# A nanobody against the flagellar protein FlgA

The target was the flagella basal body P-ring formation protein FlgA from Paraglaciecola, possibly a single domain of it.

Target sequence: MYIGITAADENNLIKQQLSSQAEQFVLGQLDPNNDKTIDAVAMPIDERVHVPVCSSELTFSSSPEALSQSNVMVKAQCSDNDWYMFMVVKATETQPVVILSSAVSPGTLLTTDNVHVVKMDKKRLRSTTFADIEDVVGARIKRRVSAGRPVNPNNLCYVCKGDNVTISAGNLSMRVKTNGFALEDGRMGETIQVENRRSSKKIYARVVGTGQVEIGI

Starting nanobody, numbered sequentially like the target: QVKLEESGGGLVQAGGSLRLSCAASERSSGLSTAAWFRQAPGAEREFVAVILLRLGVTYYADSVKGRFTISRDNAKVTVYLQMNNLKREDTAVYFCAVPPHGQLPSGNEDLYYWGQGTQVTVSS

Predicted starting complex, target first:
């Protein structure tokens, strides 16, 4: 049972639906294979505009020139009554970016509690970022970072200078482990200099995990 | 209140070019949206091109894509239509139209401000 839908309420629902249809049209034109991350947002329809009801499906059209712009103009047309309307849909290509959920101090360990993923406009990103929290969890922040800022690869270490490390040597059949400490910061997969605690020899080893480095592979 | 004055129409041979201008009198604030329409003899008025003046976003009818360019001046009080590679079917009276402020063109054309029109005639 419907209680009193006003003419203004009905037209607002029509406008919301029209905006959604325009957004879906633009998404379909820009990402026909559904393999991109695009946000499409219709600019609001002016309050003074009255959108008549279309008994049939609306048709939407645009052009290659319009679709190449970030503000995409489209034409919505009703075949029943020759009514038409131009709309603008802002299309933004985004990518997932790992950001800090809270401000962090130097030395802070990154966990699933203090980072999360948001979609960010690809064009507004100034530096390399991470798309997946698994790529940052277990690393430490080297310099203070405010909440809401992207995690920068240059601001991370999985093995940080001065850390105690486990040094593994050998092959798949035999592994020897010994203790040492890192002489430089290292990211996953990076080769860094470490010092063997017992021998005091300086050697190069590849970072393979938090506090873990490896020789000879 | 917006008053529109078109100019630049005339007679041109097929393949030629013309540039139409539409100047808004009573200026003060710039236009938000402007469009060109045309009406051929015995036909209904049809959309040609639109520009959202602040952003420079444009849209063209299929029949004129690649041949016509809509643009504006820096003050956003004059709108142009550059027409290249003109064809006989482009013969029409061309109208500048401005929807109410903040609106894009729609079927509410009675609410637009319209110029008087300028004749474009393309000879074979």
């Amino acid at each position: 049972m419907y209680i009193g839908i006003t003419a203004a309420d009905e037209n607002n629902l029509i406008k919301q639906q029209l905006s959604s249809q325009a957004e879906q049209f633009v998404l379909g034109q820009l990402d026909p294979n559904n393999d991109k991350t695009i946000d499409a947002v219709a600019m609001p329809i002016d309050e003074r505009v009255h959108v008549p009801v279309c008994s049939s499906e609306l048709t939407f059209s645009s052009s290659p020139e319009a679709l190449s712009q970030s503000n995409v103009m489209v034409k919505a047309q009703c075949s029943d009554n020759d009514w038409y309307m131009f709309m603008v849909v802002k299309a933004t290509e985004t990518q997932p970016v790992v950001i800090l959920s809270s401000a962090v101090s130097p030395g802070t360990l990154l966990t699933t509690d203090n980072v999360h993923v948001v979609k960010m406009d690809k064009k507004r990103l100034r530096s390399t970022t991470f798309a997946d929290i698994e790529d940052v969890v277990g690393a430490r922040i080297k310099r203070r970072v405010s909440a809401g800022r992207p995690v920068n690869p240059n601001n991370l270490c999985y093995v940080c200078k001065g850390d105690n490390v486990t040094i593994s040597a050998g092959n798949l059949s035999m592994r020897v482990k010994t203790n040492g400490f890192a002489l430089e910061d290292g990211r996953m997969g990076e080769t860094i200099q470490v010092e063997n605690r017992r021998s005091s020899k300086k050697i190069y080893a590849r970072v393979v995990g938090t506090g873990q480095v490896e020789i000879g592979i | 209140q917006v008053k529109l004055e078109e100019s630049g129409g005339g007679l041109v041979q097929a393949g030629g070019s013309l540039r139409l201008s539409c100047a808004a009198s009573e200026r003060s604030s710039g236009l938000s949206t402007a469009a060109w329409f045309r009406q051929a003899p015995g036909a209904e008025r049809e959309f040609v091109a639109v520009i959202l003046l602040r952003l420079g976003v444009t849209y063209y009818a299929d029949s004129v894509k690649g041949r016509f360019t809509i643009s504006r001046d820096n003050a956003k009080v004059t709108v142009y239509l550059q027409m290249n590679n003109l064809k006989r079917e482009d013969t029409a009276v061309y109208f500048c139209a401005v929807p109410p402020h903040g609106q894009l063109p729609s079927g509410n054309e009675d609410l637009y401000y319209w110029g008087q029109g300028t004749q474009v005639t393309v000879s074979s």

All structures and outcomes here were predicted by computer, and none was confirmed by experiment.

## CDR2 and CDR3 on the target's strands

The first candidate carried V50P, in CDR2, where the binder's Val50 lay against target Met73. It ranked level with its parent, the starting design, and was not kept. Proline still touched Met73 and also reached target Phe86, so either compact, nonpolar residue seemed adequate here.

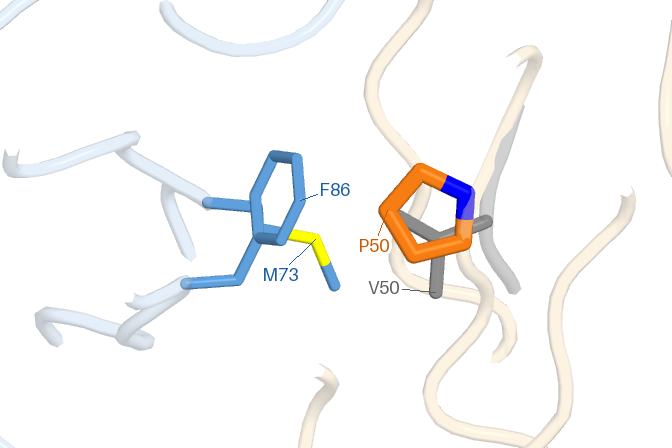
V50P beside target Met73 and Phe86, with the old side chain in gray, the new one in orange and target residues in blue. These views use one predicted model apiece and draw its polar contacts as dashes; the text counts only contacts that most of the models share.

G107R replaced a CDR3 glycine whose backbone was hydrogen bonded to that of target Tyr84. Computed binding went down, and the parent stayed. No reliable placement of the complex emerged, so any explanation is tentative: arginine may have been too bulky, or unable to follow a bend that glycine allowed.

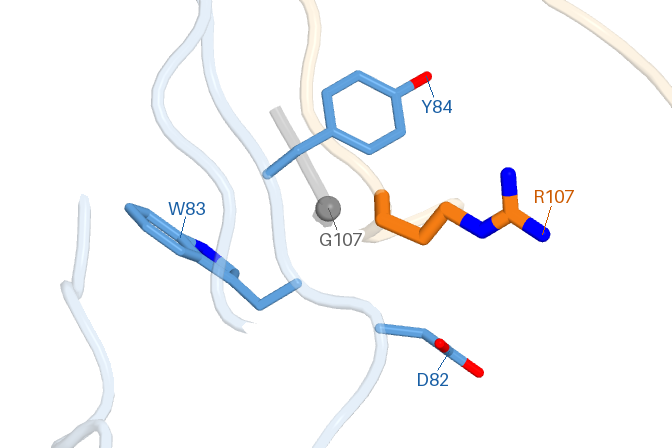
G107R with target Asp82, Trp83 and Tyr84.

V57P/P105V changed both loops. In CDR2, Val57 had rested on target Asn71 and Met73, while in CDR3, Pro105 had touched target Phe86 and shared a backbone hydrogen bond with it. This candidate ranked better and became the parent.

Pro57 kept the valine's partners and added target Val88. Val105 lay on target Met85, and the backbone bond to Phe86 passed to the binder's Leu104. Proline may have steadied CDR2 while valine, which favors extended backbones, let CDR3 settle along the target strand. Neither mutation was tested alone, so the credit belongs to the pair.

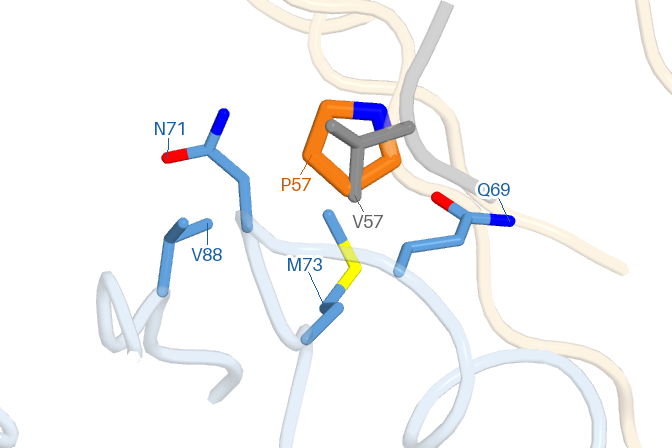
V57P with target Gln69, Asn71, Met73 and Val88.

In L52F/V105A, the residues replaced were CDR2's Leu52, which contacted target Met43 and Val88, and Val105, on target Met85. The pair was expected to hurt binding and was dropped. Phe52 lay on target Met73 instead, and the binder's Tyr59 lost its contact with that methionine. Ala105 still reached Met85. The ring may have disturbed the CDR2 packing, or alanine may have covered too little surface.

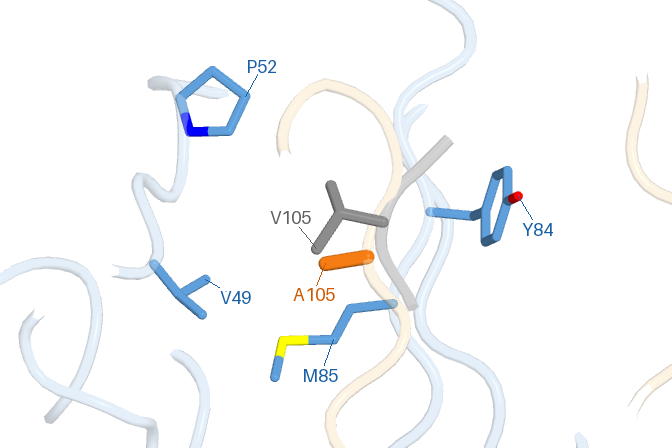
V105A with target Val49, Pro52, Tyr84 and Met85.

L55G/V105S removed the CDR2 leucine that touched target Met43, together with the valine on target Met85. Computed binding fell relative to the parent, which was retained. Gly55 made no lasting contact, while Ser105 stayed against Met85. Both mutations gave up hydrophobic surface, a plausible cost, although their shares could not be separated.

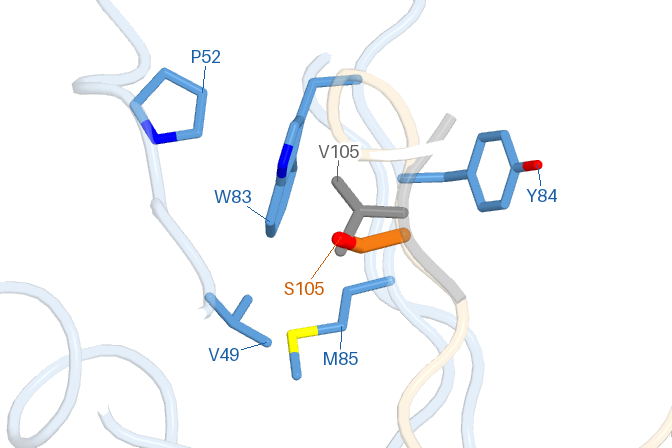
V105S with target Val49, Pro52, Trp83, Tyr84 and Met85.

## Tyr59 and His101

Y59Q altered a CDR2 tyrosine that hydrogen bonded to target Ser61 and lay across target Met73, Lys75 and Phe86. The candidate ranked far worse than the parent. Glutamine still touched Met73 and Phe86 and bonded to the Met73 backbone, but it lost Ser61 and Lys75. Tyrosine probably suited this site because it combines a broad, rigid ring for packing with a hydroxyl at the tip. A flexible amide could reproduce only part of that.

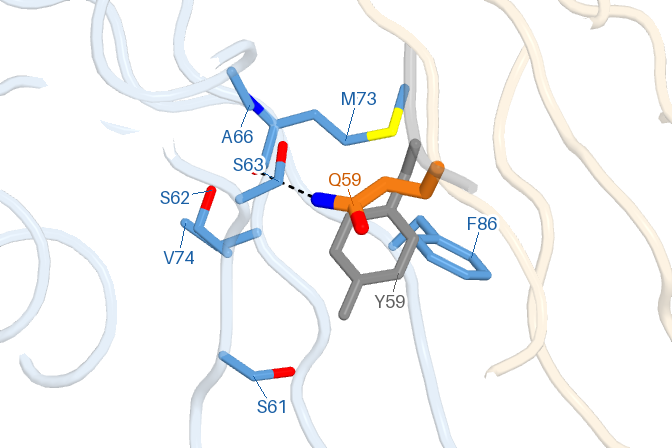
Y59Q with target Ser61, Ser62, Met73, Val74 and Phe86.

H101E followed, in CDR3, where the histidine sat against Asp46, Arg48 and Val49 of a target loop. Computed binding went down, so histidine was kept. Glu101 made only a hydrogen bond from its backbone to Arg48. A nearby arginine can make an acidic residue look attractive, but no salt bridge appeared. The mutation gave up the ring's packing and may also have brought repulsion from Asp46.

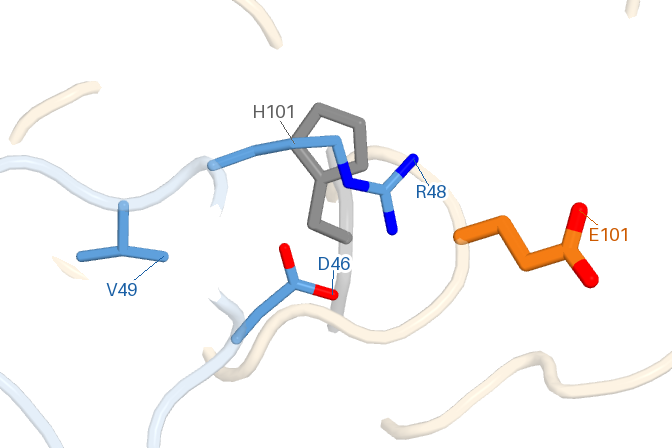
H101E with target Asp46, Arg48 and Val49.

## The Asn71 patch and the edge of the target's sheet

V50L/P57F enlarged two CDR2 residues. In the parent, Val50 touched target Met73 and Phe86, and Pro57 touched target Asn71, Met73 and Val88. Together the mutations were expected to hurt binding greatly, and neither was carried forward. The model could not place this binder with confidence, leaving no contacts to interpret. Crowding around Met73 was one possible cause.

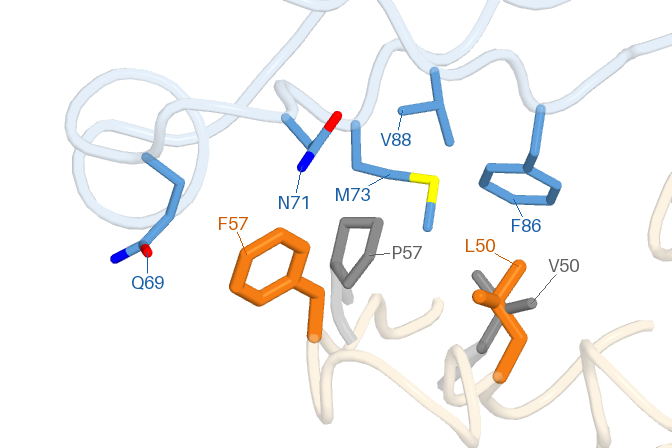
V50L/P57F with target Asn71, Met73, Phe86 and Val88.

P57F/L104F combined the same replacement of Pro57 with a mutation of CDR3's Leu104, which packed against target Phe86 and bonded to its backbone. It ranked far below the parent. Phe104 preserved both interactions, whereas Phe57 touched target Gln69 and Asn71 and no longer met Met73 or Val88. Since both candidates containing Phe57 fared poorly, a large ring probably did not fit where valine and proline had. Still, it was never isolated, and Phe104 could have contributed.

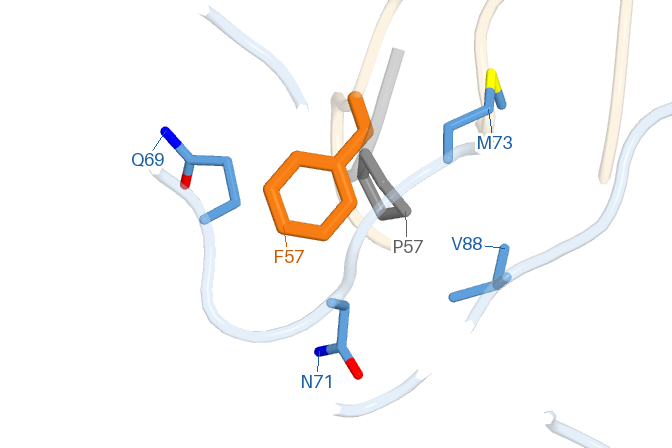
P57F with target Gln69, Asn71, Met73 and Val88.

V105S/S106D changed neighbors in CDR3: Val105, on target Met85, and Ser106, which lay against target Tyr84 and bonded to its backbone through both main chain and side chain. Computed binding dropped sharply, and the parent stood. Ser105 still touched Met85. Asp106 kept the main-chain bond and contacted target Trp83 and Tyr84, but the side-chain bond was gone. Unlike serine, a charged aspartate cannot donate a hydrogen bond, and it is costly to bury. That may have compounded the loss of valine's hydrophobic surface.

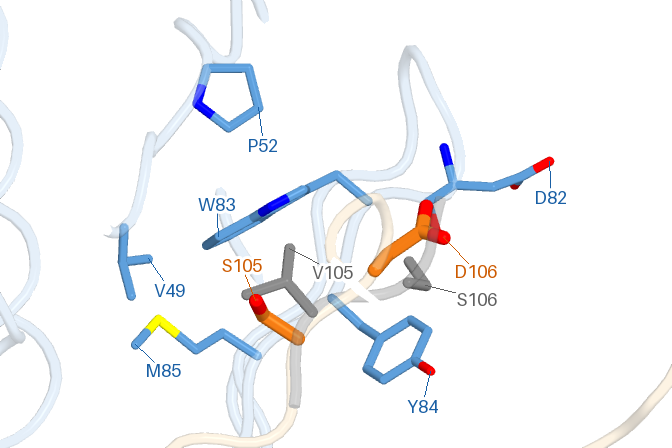
V105S/S106D with target Val49, Asp82, Trp83, Tyr84 and Met85.

## Around target Met43 and the edges of the interface

L55I exchanged the binder leucine on target Met43 for its isomer. The mutation was expected to hurt and was not adopted. Ile55 touched target Asn71 instead of Met43. Isoleucine branches closer to the backbone, which may have suited this CDR2 turn less well, but the contacts alone did not explain the decline.

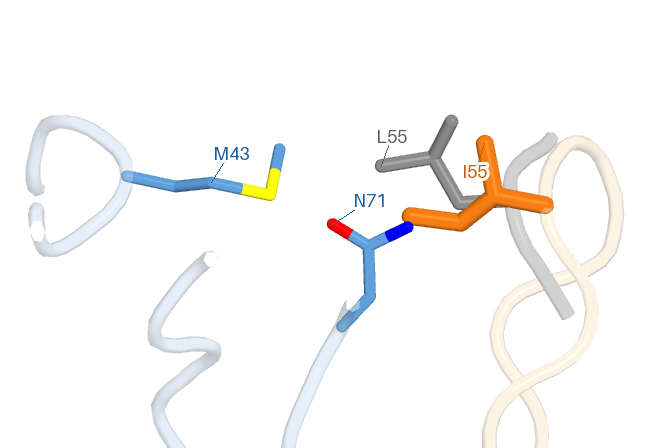
L55I with target Met43 and Asn71.

G102P replaced a CDR3 glycine that had no consistent contact with the target. Computed binding went up, and this candidate became the new parent. Pro102 only grazed target Met43 and Asp46. Nearby, the backbone of binder Pro100 gained a hydrogen bond to target Arg48, and binder Gln103 gained one to the backbone of target Pro44.

Proline restricts the backbone, so it probably helped by holding CDR3 in a suitable shape. The binder's Leu55 also moved from Met43 to target Asn71, which suggested that the same shift had not by itself accounted for the L55I result.

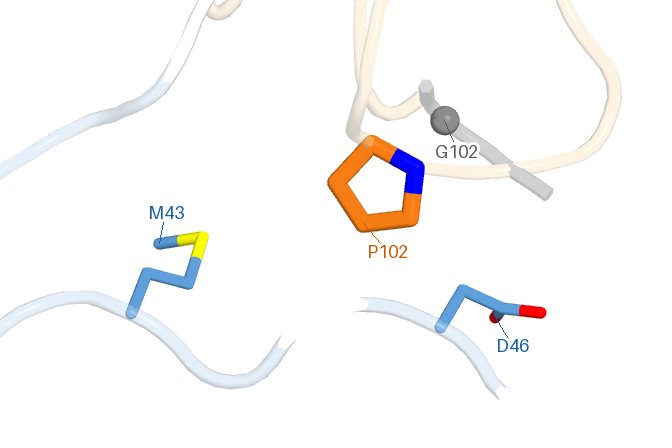
G102P with target Met43 and Asp46.

S32K changed a CDR1 serine that made no regular contact with the target. The ranking was essentially unchanged, and serine stayed. Lysine found no partner either, as might be expected for a position outside the interface.

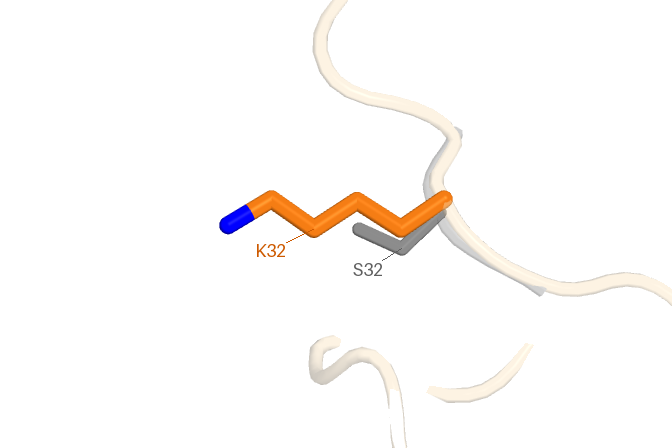
S32K, with no target residue near enough to be drawn.

L52V/P102H replaced Leu52, on target Met43 and Val88, and Pro102, which brushed target Met43 and Asp46. The candidate ranked worse and was set aside. Val52 only skimmed target Met73 and Val88, His102 had no stable contact, and the bond from binder Pro100 to target Arg48 disappeared. Shorter reach at position 52, a looser CDR3 or both could have been responsible.

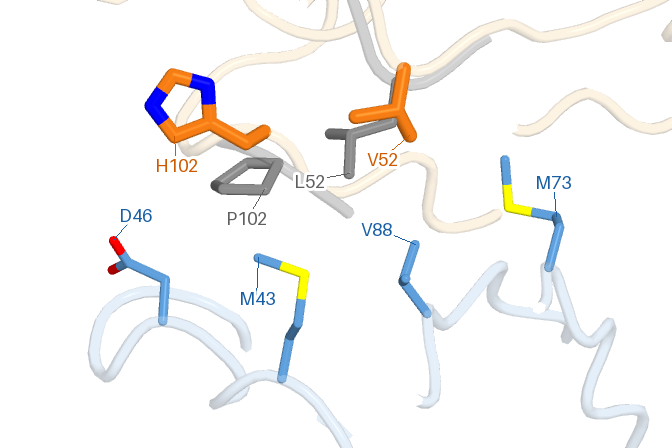
L52V/P102H with target Met43, Asp46, Met73 and Val88.

P99I altered a proline near the start of CDR3 that did not steadily touch the target. Computed binding held about steady, so the parent was retained. Ile99 also stayed clear of the target. Binder Pro100 and Leu111 gained packing against target Arg48 while Val105 lost target Trp83, a rearrangement with no evident net benefit.

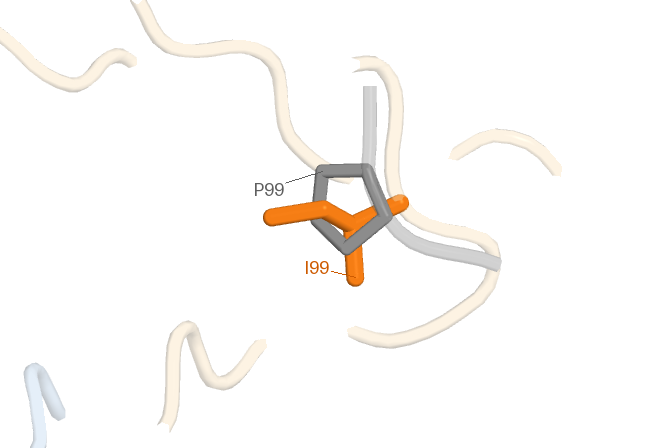
P99I, with no target residue close enough to appear.

## The interface as a whole

The best design carried V57P/G102P/P105V. It ranked far better than the starting nanobody, although its predicted interface was only moderately confident.

Final sequence: QVKLEESGGGLVQAGGSLRLSCAASERSSGLSTAAWFRQAPGAEREFVAVILLRLGPTYYADSVKGRFTISRDNAKVTVYLQMNNLKREDTAVYFCAVPPHPQLVSGNEDLYYWGQGTQVTVSS

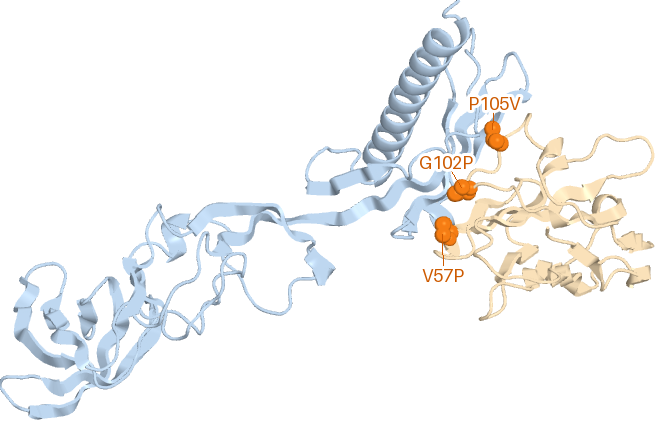
The final complex, with the target in pale blue, the binder in pale orange and the side chains that differ from the start as orange spheres.

The predictions favored a binder that covered the target's Met73, Phe86 and Val88 with closely fitted side chains. In CDR2, that meant tyrosine at 59 to pack and reach target Ser61, compact residues at 50 and 57, and leucines at 52 and 55. Framework Phe47 added packing on target Phe86.

In CDR3, they favored the backbones of Leu104 and Ser106 pairing with target Phe86 and Tyr84, with a hydrophobic Val105 between them over target Met85. Along the target loop from Pro44 to Val49, the preferred arrangement was His101 for packing, Pro102 probably for shape, and Gln103, whose role was not tested by mutation, for hydrogen bonds.

The mutations to avoid, by these predictions, were loss of the ring at binder position 59, glutamate at 101, isoleucine at 55 and arginine at 107. Phenylalanine at 57, aspartate at 106, glycine at 55, replacements for Leu52 and smaller residues at 105 also looked unfavorable, though each was tested only alongside another mutation.